Side-chain changes in a minibinder against a DNA repair methyltransferase

Our target is methylated-DNA--protein-cysteine methyltransferase from Planococcaceae.

Target sequence: MIKALESPIGKLYLQIDDGKLTAIYFDEPLMHLGTVAIQQDESVYENVKKQLNEYFQGERIQFDLPLSARGTLFQQSVWRQLPGISYGETISYQELANRIGNTKACRAVGQANRKNPLPIVVPCHRVIGKDKSLKGYAGSLTPIKQYLLELEQKHINSKPF

Starting binder: SPLFFYALRKFPKLDDALQFLFNQQHQVPDKQSARWKEIDKAIDEVNALFRANGDDADYESDQ

In silico complex, binder last:
Amino acid sequence: MIKALESPIGKLYLQIDDGKLTAIYFDEPLMHLGTVAIQQDESVYENVKKQLNEYFQGERIQFDLPLSARGTLFQQSVWRQLPGISYGETISYQELANRIGNTKACRAVGQANRKNPLPIVVPCHRVIGKDKSLKGYAGSLTPIKQYLLELEQKHINSKPF
Amino acid sequence: SPLFFYALRKFPKLDDALQFLFNQQHQVPDKQSARWKEIDKAIDEVNALFRANGDDADYESDQ
Repeated sequence: MIKALESPIGKLYLQIDDGKLTAIYFDEPLMHLGTVAIQQDESVYENVKKQLNEYFQGERIQFDLPLSARGTLFQQSVWRQLPGISYGETISYQELANRIGNTKACRAVGQANRKNPLPIVVPCHRVIGKDKSLKGYAGSLTPIKQYLLELEQKHINSKPF
Repeated sequence: SPLFFYALRKFPKLDDALQFLFNQQHQVPDKQSARWKEIDKAIDEVNALFRANGDDADYESDQ
């Protein structure tokens, strides 16, 4: 099941399979596989919609959603580390490689980070080049990454303390 | 190494060969095993190709 959601960064296309969020696309997918939507998929969509709206309003710092990210075991090990990066903070690709237990993997980790099927919800935007500004940055969606990082900085500063 | 040449033959793009090798290594839990070290050597050989092609730029620096 694929459903569109309006957001401050444009339409998001949410793929939900067997009661789990499996992908977020920033562009309408060219190929729609005929999946039969189940009743559980609709309630998952409404929950994803609610939590994404809360995030964009600066009211949510963590997601609590049923996720299924398909990928290699290495890719999954990288994506599993991403939620451990706190809201409004960033780490380097080398630090992410260190966190998965393989200091030689910096380049490979960067590639896996770009292939994250669940952007925003799994915070690949919180990984940036060491000693880099927010400009021209890891992954393919530079303006979106910049927007998300600026959103998080704005709202972390509006919290008590 | 034979695994290095296998990876290059199987994956025309060096980044795909590198992803394959790290995925193979991740599935070997004992870092002291001969298999883990064999894969690690192939990873070093792919990285040397990146350096030889002038593509040794720190991945953190641009993409």

All structures and binding outcomes here come from a predictive model, and none has been measured experimentally.

We begin with Ala57Pro/Glu60Ala, which ranks far better than the start and is carried forward. The starting binder cannot be placed reliably on the target. Now Ala60, in the binder's tail loop, rests against target Tyr93 and Cys106, while Pro57 grazes target Arg107. A methyl group may fit here better than a long, charged side chain, though proline could also help by stiffening the loop.

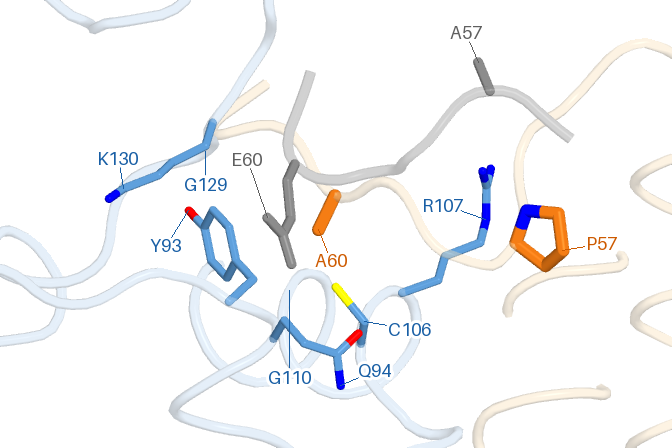
Ala57Pro/Glu60Ala near target Tyr93, Cys106 and Arg107, with old side chains gray, new ones orange and target residues blue. These views use one predicted model apiece and draw its polar contacts as dashes; some don't hold up in repeat predictions, and the text doesn't count them.

Next comes Asp15Ser/Asp62Tyr, a large predicted loss. In the best design so far, Asp15 on helix 2 forms a salt bridge with target Arg107, and Asp62 in the tail pairs with target Lys145 and hydrogen-bonds to target Tyr93. The candidate has no dependable pose, plausibly because both negative charges are gone.

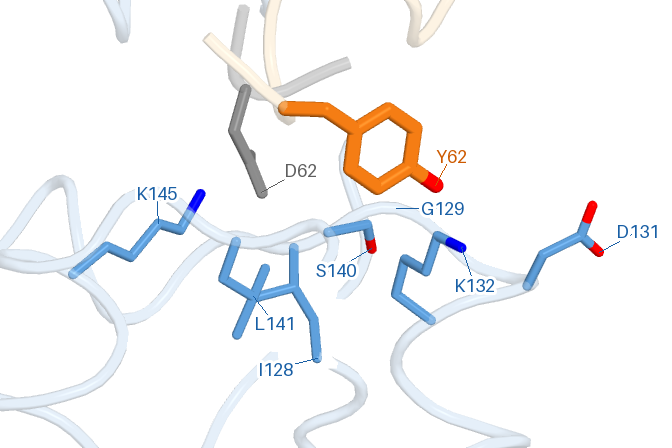
Asp62Tyr among target Ile128, Gly129, Leu141 and Lys145.

Asp15Val/Gln63Tyr ranks far worse. Valine cannot supply the salt bridge to target Arg107, and tyrosine replaces a terminal glutamine that hydrogen-bonds to the backbone of target Ser140. Either change could explain why the binder's placement becomes uncertain.

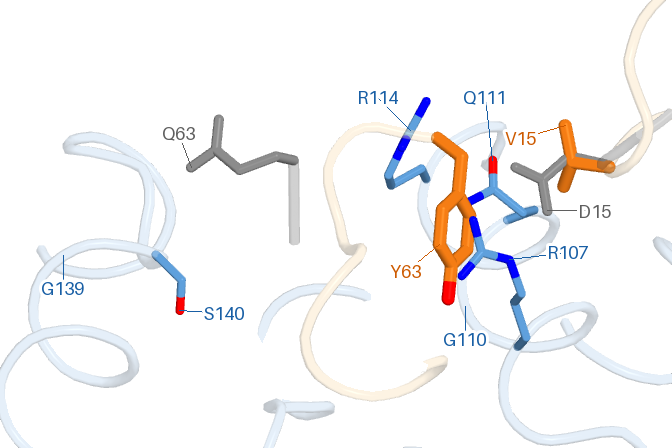
Asp15Val/Gln63Tyr laid onto the earlier pose, near target Arg107, Gln111 and Ser140.

For Phe22Ile/Ala60Val/Asp62Ser, the predicted effect is strongly negative. Phe22, on helix 2, lies against target Phe74, Asn102, Lys104, Ala105 and Ala108, a broad patch that suits a flat ring. Isoleucine may cover it less well, valine may crowd position 60, and serine lacks the charge of Asp62. No convincing pose remains to help us separate these ideas.

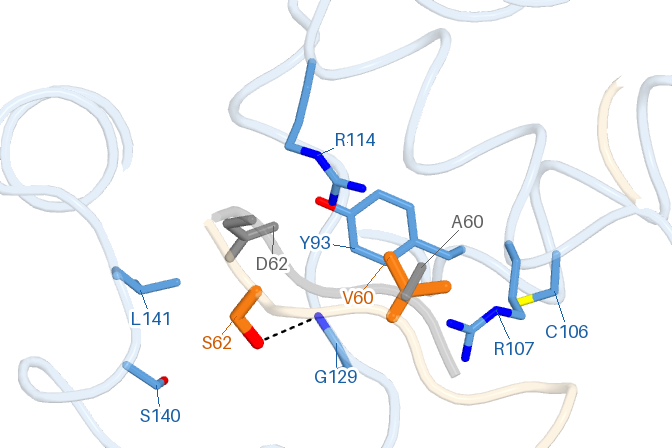
Ala60Val/Asp62Ser beside target Tyr93, Cys106 and Gly129.

Leu18Tyr/His26Asn is a much poorer predicted binder, with no reliable placement. On helix 2, Leu18 lies against target Arg107 and Ala108, and His26 against target Leu73 and Phe74. Tyrosine may be too bulky for the first site, or asparagine too polar for the second.

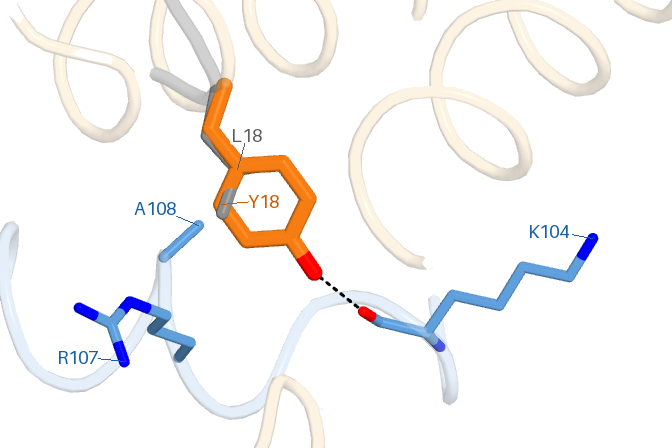
Leu18Tyr beside target Lys104, Arg107 and Ala108.

Gln24Glu/His26Val/Asn47Lys/Asp55Glu ranks better and becomes the best design so far. Val26 keeps the contact with target Leu73 and Phe74, offering them a fully nonpolar surface. On helix 3, Lys47 hydrogen-bonds to the backbone of target Lys104, where the shorter asparagine has no lasting contact. Neither new glutamate engages the target steadily. Elsewhere, the tail gains hydrogen bonds to target Arg107 and Gly129, while some packing against target Ala108 and Lys145 disappears. Val26 and Lys47 are plausible contributors, but neither is tested alone.

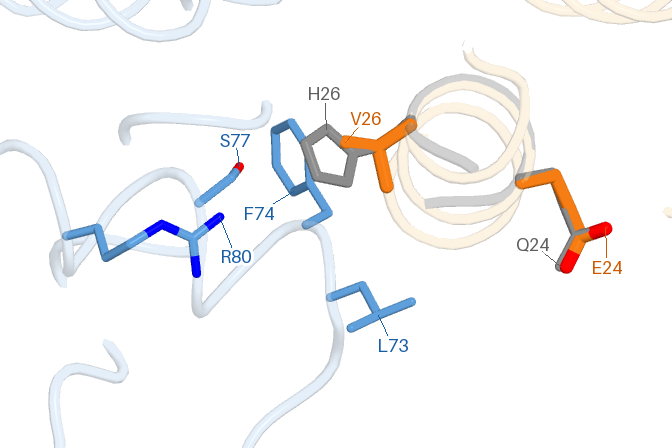
Gln24Glu/His26Val with target Leu73, Phe74, Ser77 and Arg80.

On that background, Asp15Arg/Leu18Val is predicted to be severely damaging. Both original residues meet target Arg107. Arginine would put a positive charge against it and valine would shorten the packing side chain, which may be why the model cannot place this candidate with confidence.

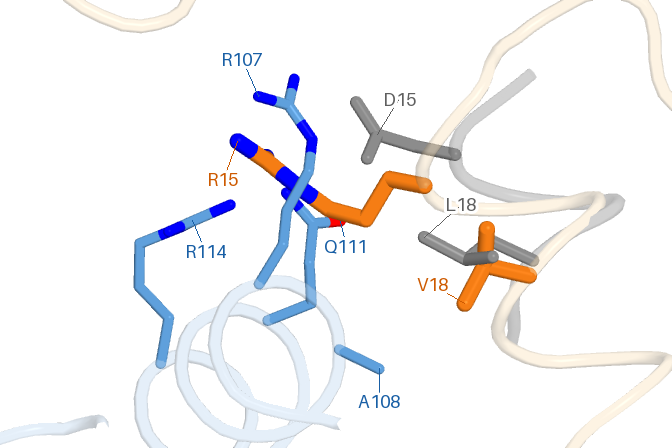
Asp15Arg/Leu18Val laid onto the earlier pose, near target Arg107, Ala108 and Gln111.

Pro57Arg/Asp58Leu/Ser61Arg/Asp62Glu ranks far worse and leaves the pose unresolved. Before mutation, Pro57 and Asp58 only brush the target around Arg107, and the backbone of Ser61 hydrogen-bonds to target Tyr93. The new arginines may be unwelcome on this basic surface. Glutamate keeps the charge of Asp62 but may be too long to bond with target Tyr93, Gly129 and Lys145 together.

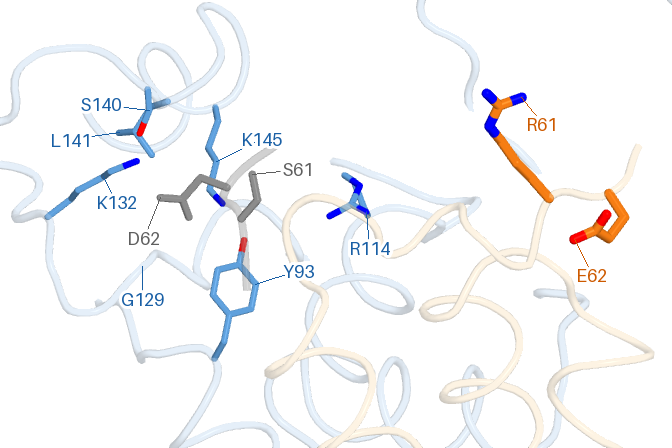
Ser61Arg/Asp62Glu laid onto the earlier pose, near target Tyr93, Arg114 and Lys145.

Lys10Arg/Lys31Arg/Glu55Leu/Ser61Glu is predicted to be tolerated, ranking about the same, and is not kept. Binder positions 10 and 55 have no lasting contact before or after. In the loop following helix 2, Arg31 preserves lysine's hydrogen bond to the backbone of target Gly101. Position 61 still bonds to target Tyr93 through its own backbone, which may explain why glutamate can stand in for serine.

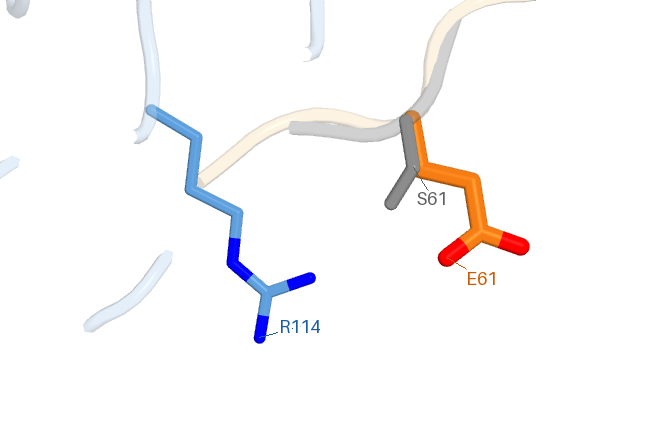
Ser61Glu beside target Arg114.

Asp15Pro/Val26Asn/Tyr59Gln brings a large predicted loss and no trustworthy pose. Proline removes the charge facing target Arg107 and may distort helix 2, while asparagine would bring a polar amide to target Leu73 and Phe74. Tyr59 bonds to target Arg107 through its backbone, so the effect of changing its side chain is less clear.

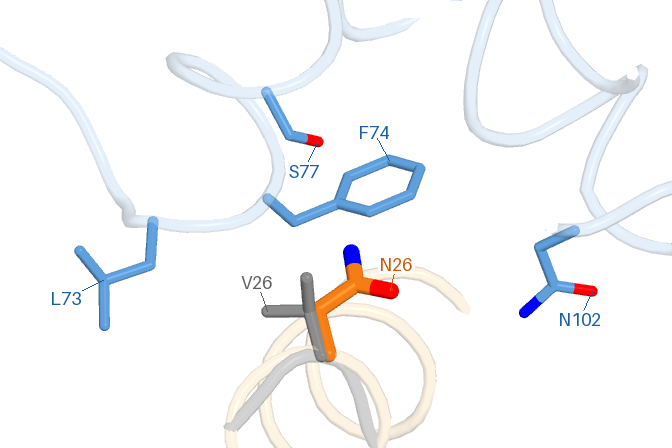
Val26Asn laid onto the earlier pose, near target Leu73 and Phe74.

With Asp58Tyr/Ala60Phe/Asp62Trp, the design ranks far worse. The binder adopts a different pose, its tail leaving the region around target Tyr93. Tyr58 now lies against target Arg70 and Gly71, while Phe60 and Trp62 gather around target Ala69 and Trp79. This aromatic packing apparently fails to make up for the original arrangement.

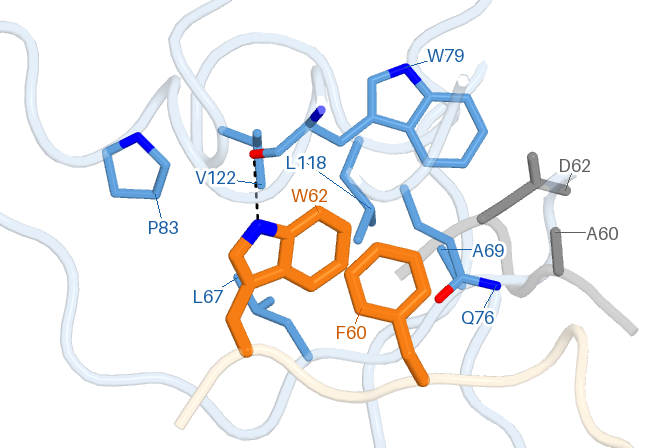
Ala60Phe/Asp62Trp near target Ala69, Gln76 and Trp79, with the old binder laid onto the new pose.

The predicted effect of Lys31Glu/Gln63Arg is strongly negative, and the placement is uncertain. Unlike lysine or arginine, glutamate cannot donate a side-chain hydrogen bond to the backbone of target Gly101. Meanwhile, Gln63 bonds through its backbone to target Arg114, so an arginine there might be repelled.

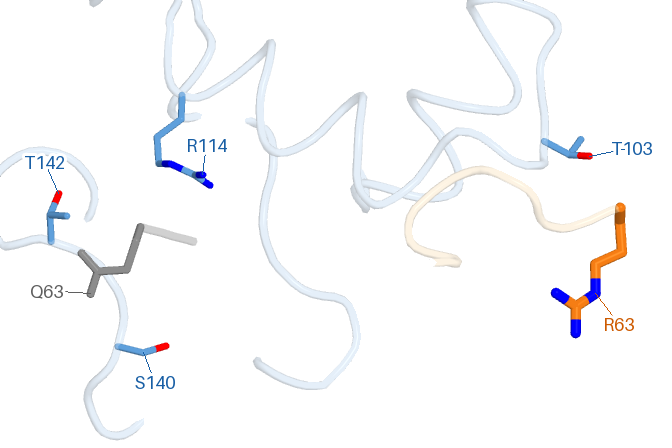
Gln63Arg laid onto the earlier pose, near target Arg114, Ser140 and Thr142.

Phe5Ala/Glu24Leu/Pro57Glu gives a predicted gain and becomes the best design so far. Binder positions 5, on helix 1, and 24 have no steady partner in either design, and Glu57 grazes target Arg107 as proline does. Elsewhere, binder Asp40 and Lys47 settle against target Lys104, and Tyr59 loses its bond to target Arg107. The mutated residues' own contacts do not explain the gain.

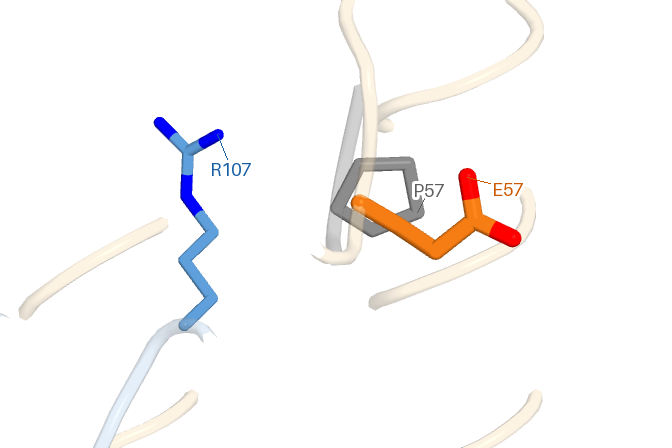
Pro57Glu beside target Arg107.

Leu8Ala/Phe22Met/Ala60Gly/Ser61Glu is a poorer predicted binder. Met22 still meets target Phe74, Ala105 and Ala108 but lets go of Asn102 and Lys104. Gly60, lacking a methyl group, only skims target Tyr93, Cys106 and their neighbors. Binder position 8 stays out of steady contact, and position 61 keeps its backbone bond, now with target Arg114. Thinner packing is therefore a reasonable suspect.

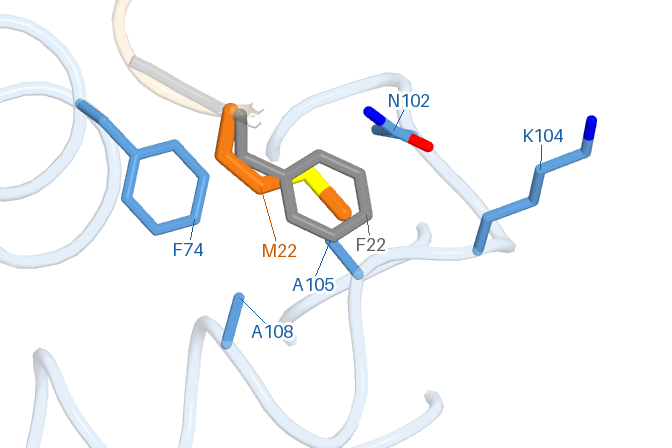
Phe22Met among target Phe74, Asn102, Lys104, Ala105 and Ala108.

Asp62Ser/Gln63Phe ranks far worse. Ser62 gives up the bonds to target Tyr93, Gly129 and Lys145 and the packing against target Ile128 and Leu141, and merely brushes target Arg114. Position 63 makes only glancing contact before and after, so the missing aspartate seems the likelier cause.

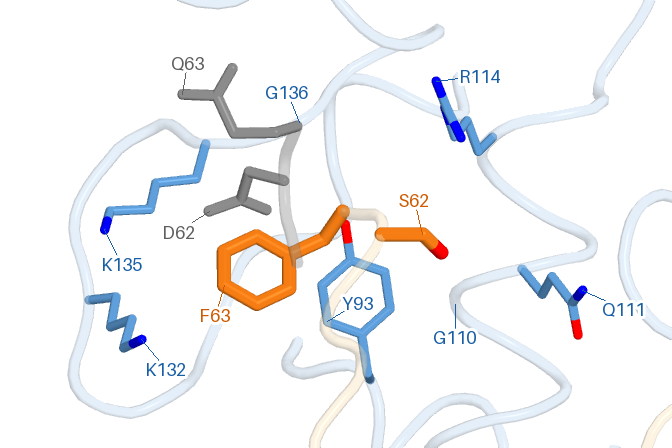
Asp62Ser/Gln63Phe near target Tyr93 and Arg114, with the old binder laid onto the new pose.

Asp15Ala/Gln25Glu/Phe50Leu/Gln63Phe is predicted to be highly damaging. Glu25 retains the hydrogen bond to target Asn102, Leu50 still leans on target Arg107, and Phe63 gains packing against target Arg114. But Ala15 loses the salt bridge to target Arg107, and the binder also sheds its bond to target Gly101 and some packing against target Lys104. The lost charge probably contributes.

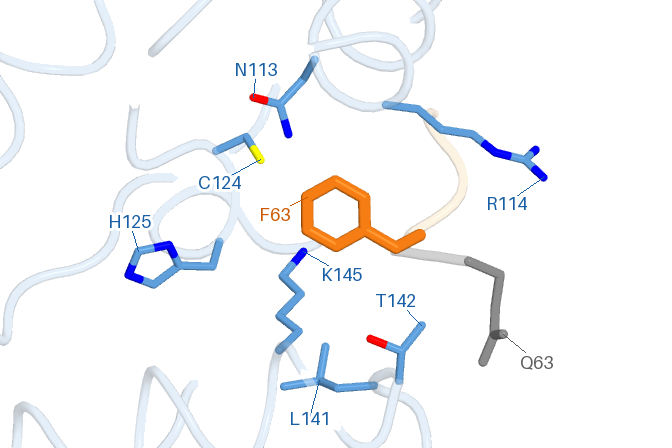
Gln63Phe near target Arg114, Leu141 and Thr142.

The best design overall thus differs from the start by Phe5Ala/Gln24Leu/His26Val/Asn47Lys/Asp55Glu/Ala57Glu/Glu60Ala. It ranks far better than the start, and its interface is confidently predicted.

Final binder: SPLFAYALRKFPKLDDALQFLFNLQVQVPDKQSARWKEIDKAIDEVKALFRANGEDEDYASDQ

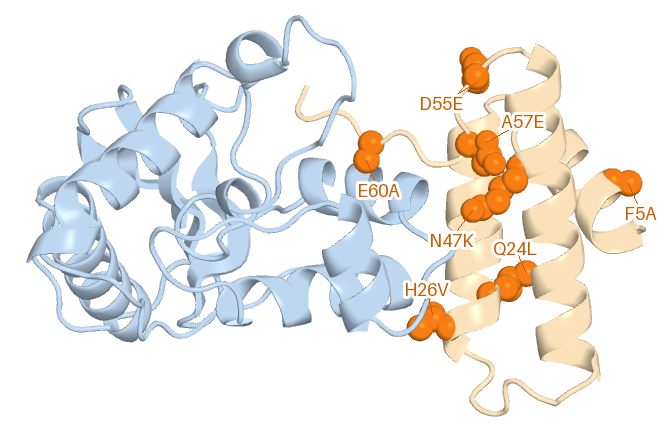
The final complex, with the target pale blue, the binder pale orange and side chains that differ from the start as orange spheres.

So what does this target want? Every candidate combines mutations, so each position's role is an inference. The predictions most consistently favor aspartate at binder position 15, facing target Arg107, and at 62, linking target Tyr93, Gly129 and Lys145. For packing, they favor Phe22 over the patch around target Phe74, nonpolar Val26 beside target Leu73, Leu18 against target Arg107, and small Ala60 against target Tyr93 and Cys106. They also favor lysine or arginine at position 31 and lysine at 47, both reaching the target's backbone. Binder Asp40 and Asp44 pair with target Lys104, though neither is varied.

The predictions argue against replacing Asp15 or Asp62, reversing the charge at 31, placing asparagine at 26, or loading the tail with arginines or large aromatic rings. They favor a binder that meets this target's basic residues with well-placed acids and its nonpolar patches with side chains of matching size.